Fitting a nanobody to a DUF1934 domain-containing protein

A surface that mixes nonpolar and charged groups sets a binder two tasks: it must cover the hydrocarbon closely, and it must compensate any polar group that it takes out of water. The site on this DUF1934 domain-containing protein poses both, with largely nonpolar strands bordered by loops rich in polar and acidic residues.

Target sequence: MHQHLYTKESQDLYVGEATYDIYDDYEQISYQELDGAKVTLRVYDDHAQIERVGDVHSILTFKENDDTTNLIKSEYGDMNIDLFTHLYRKSDNQVIIAYDVLQSHEHDGFKITFTMKGDLNEYN

Starting nanobody (VHH), 116 residues: EVQLVESGGGLVQPGRSLTLSCAASGFSFSTTMFGWYRQAPGKQRELVAAILVDSTNYADSVKGRFTISRDNAKNSIYLQMNSLRPEDTALYYCAAIGIITLEQYWGQGTQVTVSS

Folding the sequences together gives this model.
Amino acid sequence: MHQHLYTKESQDLYVGEATYDIYDDYEQISYQELDGAKVTLRVYDDHAQIERVGDVHSILTFKENDDTTNLIKSEYGDMNIDLFTHLYRKSDNQVIIAYDVLQSHEHDGFKITFTMKGDLNEYN
Amino acid sequence: EVQLVESGGGLVQPGRSLTLSCAASGFSFSTTMFGWYRQAPGKQRELVAAILVDSTNYADSVKGRFTISRDNAKNSIYLQMNSLRPEDTALYYCAAIGIITLEQYWGQGTQVTVSS
């Protein structure tokens, strides 16, 4: 599965193999980055969740046209980040999320794209 | 290119104040956690304070005396240190970690010495 994180400057964060699982309410895509962090994307009908577990444990929730408060755990302690999601779009092979960080006083929007090129990693 | 450059350290008497500055170039402040660490001779490095957007956290030993803040326009993170004690003597490091990329960065440190 290909993951593309787009900020002010586009770059690929991860390209490689991923595990795909199907649950009742969501699909789950998980992979481990070379730095050892485990990333889990949970794709729900009306929102997505990206969990990263490494030196920082973050759980970011993205619900279209809505605010979320998201917990960040680290050796720095428990901290929160507030997000507003402009766009959540999912298809058979792609998840696109566009969002802002609230109260950041920055005008940069953020865009995350997960692209899955399945041949042997099939959906049900 | 990302950089963290600390300044503002020095020798001060107990009970006095210092402000440390960290020039943080090349970072997205909305997706980066910044922190101040300190390391005294013969001790492990310890977190002193951290900031992510509007969220802050402090070590128990400095609560009520130290304040972390940021100024996005100046790309800077500050540590206001009040009521300094000899045990605050340490090399103070600015640190950053991206909450999305998980990349961690360190400055070179600035020395704070609290002595009579």

All structures here are computed rather than measured, as is every verdict on binding. Residues are numbered sequentially along each chain, not by an antibody scheme. Mutations are always in the binder, and each variant is made from and compared with the template, the best design so far.

(1) Leu52→Tyr alters a CDR2 residue that rests against target Ile72 and Met79. For this variant, we would expect weaker binding than the template's. No reliable pose emerges, so the contacts offer no explanation.

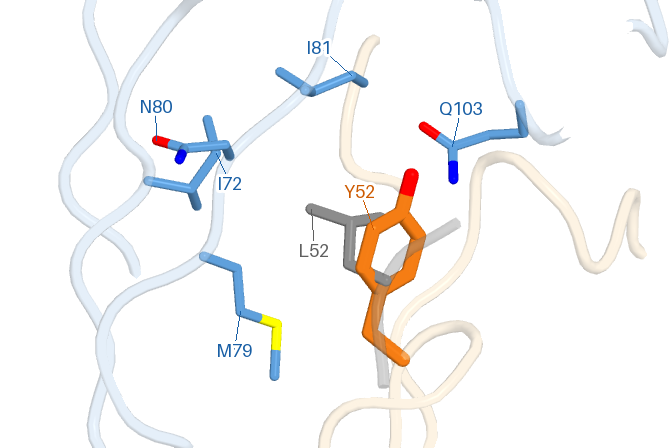
Leu52→Tyr, with the old side chain in gray, the new one in orange, and target Ile72, Met79, Asn80, Ile81 and Gln103 in blue. Here and below, any dashes link polar atoms that lie close in one sampled model; the discussion ignores those that don't recur across predictions.

(2) Ser55→Gly removes a CDR2 side chain that touches target Met79 and hydrogen-bonds to the backbone of target Asn80. If tested, this variant should come out behind the template. Its placement is uncertain, but glycine has no hydroxyl to make that bond and may also loosen the loop.

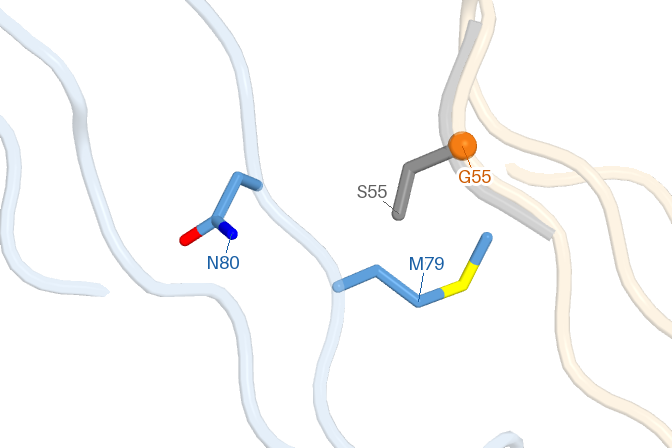
Ser55→Gly laid onto the template's pose, beside target Met79 and Asn80.

(3) Leu102→Asp places a charge in CDR3, where leucine lies against target Arg52 and Val56. With this mutation, the binder is predicted to hold the target far more tightly, and the variant becomes the template. Aspartate forms a salt bridge with target Arg52 and hydrogen-bonds to the backbone of target Asp55 and Val56, while binder Gln104 gains a hydrogen bond and packing with target Tyr76. These gains apparently outweigh repulsion from nearby target Asp35 and Asp55.

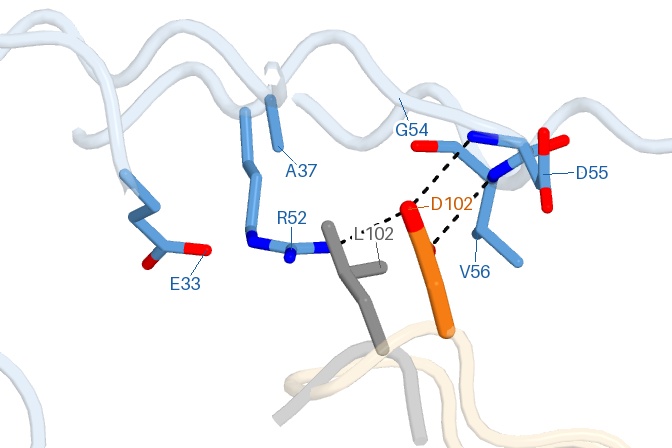
Leu102→Asp among target Glu33, Ala37, Arg52, Gly54, Asp55 and Val56.

(4) Asp54→Arg reverses the charge of a CDR2 residue that leans on target Gln103. After this change, affinity will probably stay put, and the template is retained. Arginine adds a hydrogen bond to that glutamine, but binder Val53 loses contact with it, perhaps cancelling the gain.

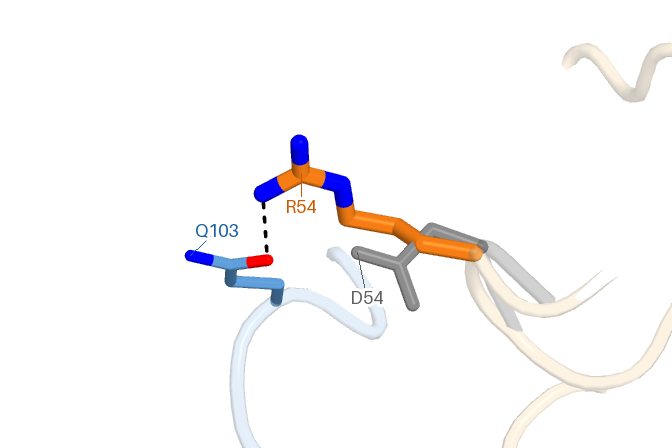
Asp54→Arg beside target Gln103.

(5) Ser30→Arg lengthens a CDR1 residue that contacts target Val101 and Phe110 and hydrogen-bonds to target Ser104 and Glu106. According to the structural model, the mutation decreases binding, so serine stays. Arginine forms salt bridges with target Glu106 and Asp108 but gives up serine's hydrogen bonds and its contact with the phenylalanine. Ion pairs made by a long, flexible side chain may not repay the loss of a compact fit.

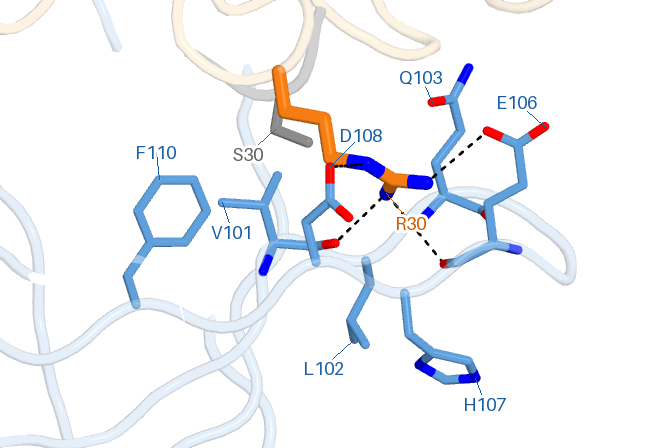
Ser30→Arg with target Val101, Gln103, Glu106, Asp108 and Phe110.

(6) Ser28→Ile replaces a CDR1 residue that hydrogen-bonds to target Glu106. We would expect binding on par with the template's, and the mutation is not kept. Isoleucine only grazes target Thr7 and Asp108. Binder Ser30 leaves target Phe110 but gains a hydrogen bond to target Asp108, which may help offset the missing bond.

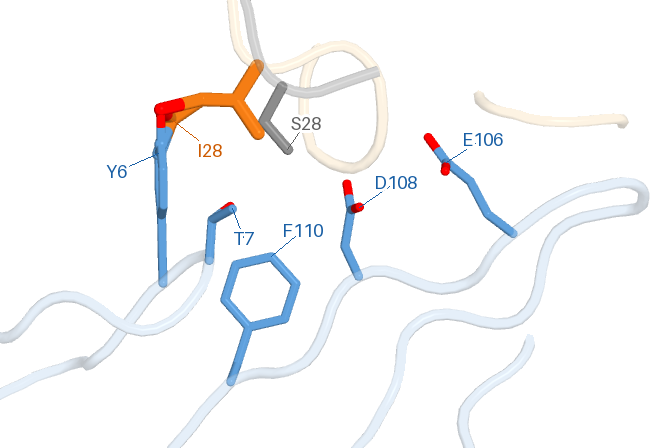
Ser28→Ile with target Tyr6, Thr7, Glu106, Asp108 and Phe110.

(7) Ile99→Tyr + Ile100→Phe changes two CDR3 residues, the first touching target Ile72 and the second bonding through its backbone to target Arg52. If tested, the pair should come out ahead of the template, and both mutations are carried forward. Binder Tyr99 reaches target Ile81 as well as Ile72, while binder Phe100 keeps the backbone bond and meets target Leu5. The rings probably cover the nonpolar strands more fully, although neither can be credited alone.

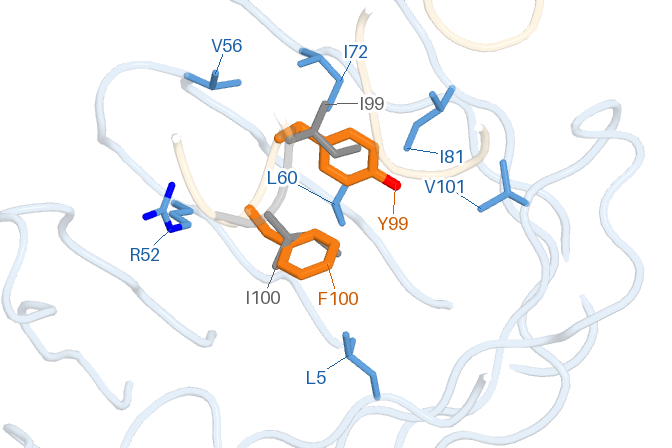
Ile99→Tyr + Ile100→Phe with target Leu5, Arg52, Val56, Leu60, Ile72 and Ile81.

(8) Ala96→Tyr enlarges a CDR3 residue whose backbone hydrogen-bonds to target Tyr76. This variant is predicted to bind far more loosely and is set aside. The new tyrosine finds no stable partner on the target, the binder shifts, and binder Ser28 and Phe29 lose their bonds to target Glu106. The added bulk may disturb the base of CDR3 and thereby the seating of the whole binder.

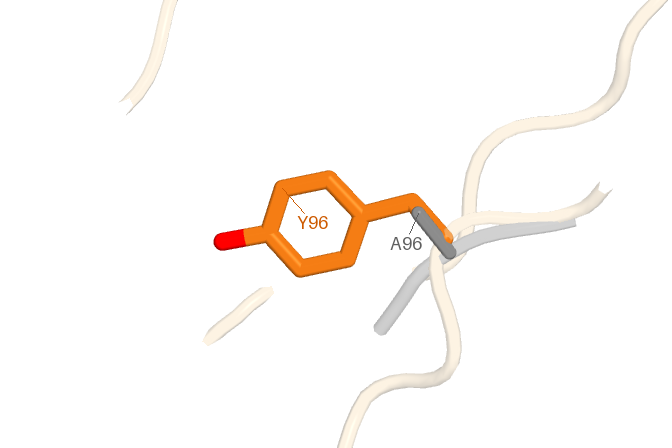
Ala96→Tyr with the old binder laid onto the new pose and no target residue near enough to draw.

(9) Leu52→Tyr is now made in the current template, where leucine contacts target Ile72, Met79 and Ile81. Affinity will probably decrease, so leucine remains. Tyrosine touches target Met79, Asn80 and Ile81 but not Ile72, and binder Ala50 parts from target Met79. Its setback in two backgrounds suggests that this patch suits a branched aliphatic side chain better than a long phenolic one.

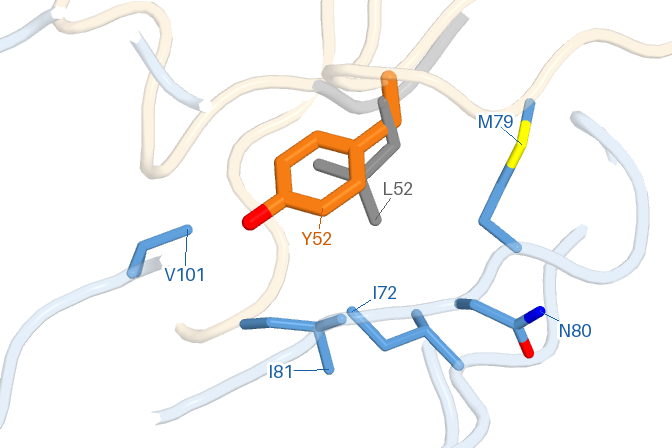
Leu52→Tyr with target Ile72, Met79, Asn80, Ile81 and Val101.

(10) Met33→Ile shortens a CDR1 side chain that touches target Val56, Ile72, Tyr76 and Met79. According to the model, binding increases, and this variant becomes the template. Isoleucine retains only target Tyr76, but binder Ala95 now meets that ring too, and binder Tyr99 reaches target Val56. A compact, less flexible residue may let its neighbours settle more closely.

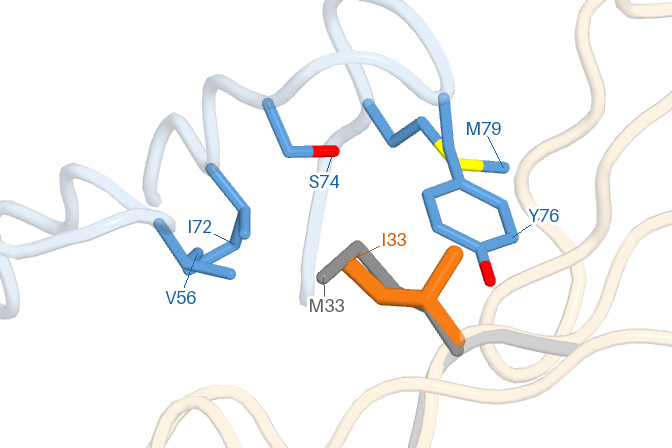
Met33→Ile with target Val56, Ile72, Ser74, Tyr76 and Met79.

(11) Phe29→Leu alters a CDR1 residue that bonds to target Glu106 through its backbone. We would expect binding to match the template's, which is retained. The bond survives, plausibly because it needs no particular side chain. Binder Ser30 and Arg70 lose hydrogen bonding to target Glu106 and Gln103, respectively, where backbone atoms are involved, at no evident cost.

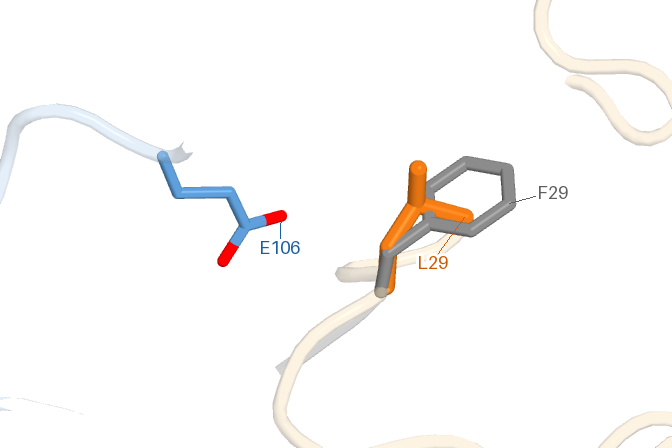
Phe29→Leu beside target Glu106.

(12) Thr101→Leu replaces a CDR3 residue in glancing contact with target Asp35 and Arg52. If tested, it should fall behind the template, so threonine stays. Leucine merely brushes the arginine, and such marginal contacts do not explain the loss.

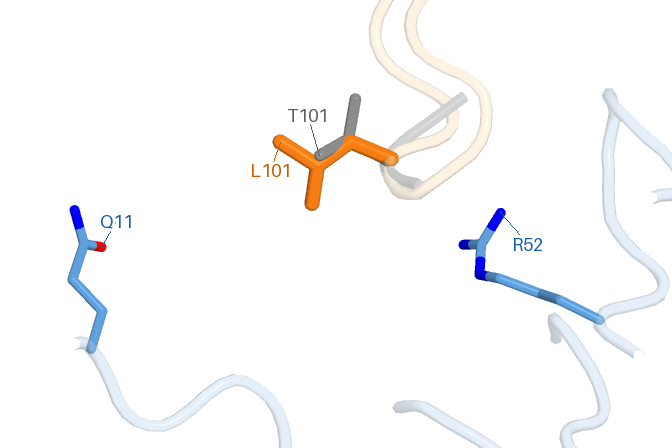
Thr101→Leu with target Gln11 and Arg52.

(13) Asp54→Glu extends the acidic CDR2 side chain lying against target Gln103. The variant is predicted to bind just like the template and is not adopted. Glutamate keeps the same contact. Taken with the arginine variant, this suggests that neither length nor charge matters much here.

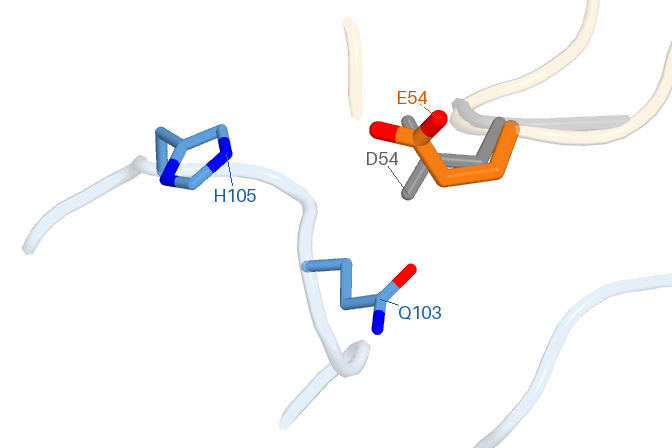
Asp54→Glu with target Gln103 and His105.

(14) Ile51→Val trims a CDR2 residue that scarcely reaches target Met79. Affinity will probably be unchanged, and the template stands. Valine is equally peripheral, so the missing carbon presumably contributes little to the interface.

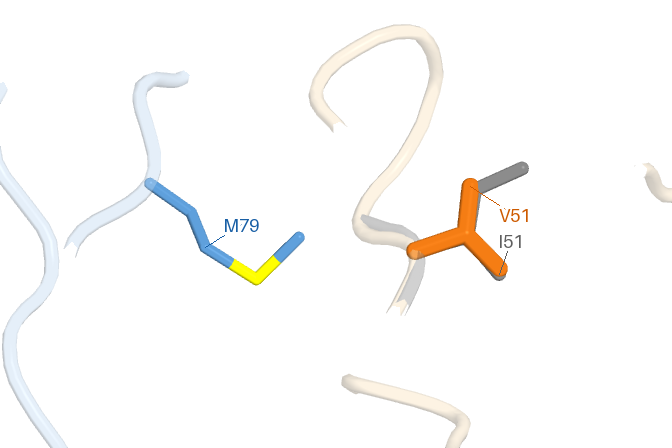
Ile51→Val beside target Met79.

(15) Ala96→Thr puts a branched side chain on the residue whose backbone bonds to target Tyr76. According to the model, binding decreases sharply, and alanine is kept. Threonine makes no lasting target contact, the pose shifts, and binder Ser30 leaves target Val101 and Phe110. Since threonine and tyrosine both displace the binder, this position seems to have little room beyond a methyl group.

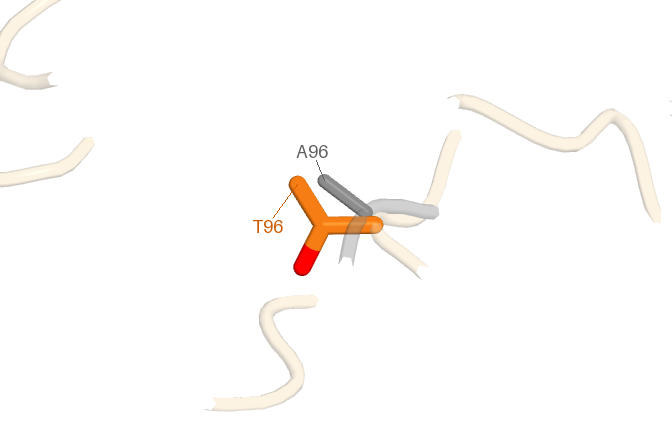
Ala96→Thr with the old binder laid onto the new pose and no target residue within drawing range.

(16) Phe100→Tyr adds a hydroxyl to a CDR3 residue that contacts target Leu5 and Leu60 and bonds through its backbone to target Arg52. We would expect binding level with the template's, so phenylalanine remains. Tyrosine keeps the backbone bond but loses both leucine contacts, suggesting that this packing is dispensable.

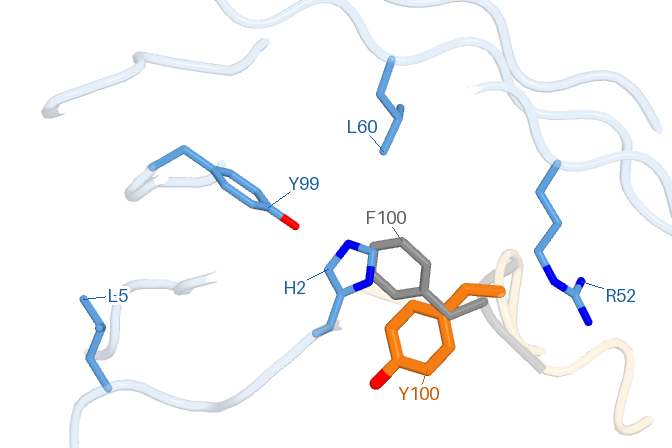
Phe100→Tyr with target His2, Leu5, Arg52, Leu60 and Tyr99.

(17) Thr101→Trp introduces a large ring where threonine skims target Asp35 and Arg52. If tested, this variant should trail the template, and it is not kept. Tryptophan hardly touches the arginine, while binder Asp102 loses its bond to the backbone of target Val56. Given the leucine result, threonine may support the loop's shape better than larger nonpolar residues do.

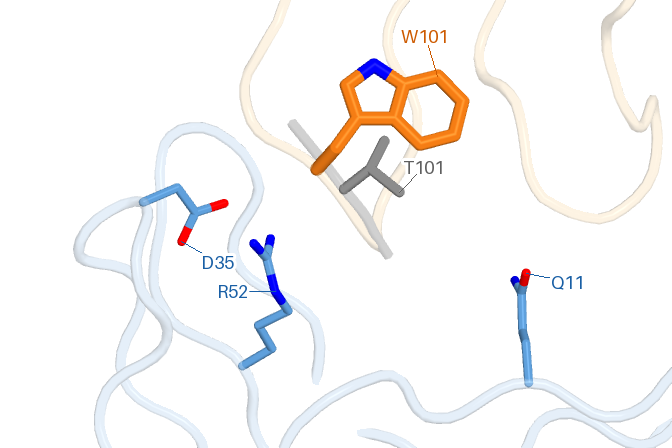
Thr101→Trp with target Gln11, Asp35 and Arg52.

The best design overall carries Met33→Ile + Ile99→Tyr + Ile100→Phe + Leu102→Asp. It is predicted to bind far better than the starting nanobody, and its interface is modelled with confidence.

Final sequence: EVQLVESGGGLVQPGRSLTLSCAASGFSFSTTIFGWYRQAPGKQRELVAAILVDSTNYADSVKGRFTISRDNAKNSIYLQMNSLRPEDTALYYCAAIGYFTDEQYWGQGTQVTVSS

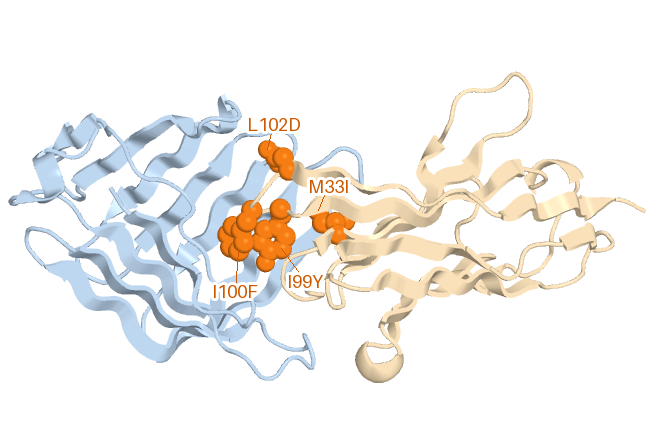
The final complex, with the target in pale blue, the binder in pale orange and side chains that differ from the start as orange spheres.

Against this target, the predictions favor a closely fitted nonpolar core flanked by specific polar contacts. Binder Ile33, Tyr37, Leu47, Ala50 and Ile97 gather around target Tyr76, while binder Leu52 covers target Ile72 and Met79. Aromatic residues at binder positions 99 and 100, favored as a pair, extend this cover along the strands. On one flank, binder position 102 calls for aspartate to engage target Arg52 and the adjoining loop backbone. Elsewhere, small hydroxyl-bearing side chains suit binder positions 30 and 55, which bond to target Glu106 and Asn80, respectively.

Binder positions 28, 29, 51 and 54 appear tolerant of the substitutions tried. The changes to avoid in the binder are tyrosine at 52, glycine at 55, arginine at 30, large nonpolar residues at 101 and, above all, added bulk at Ala96, which is predicted to shift the whole interface.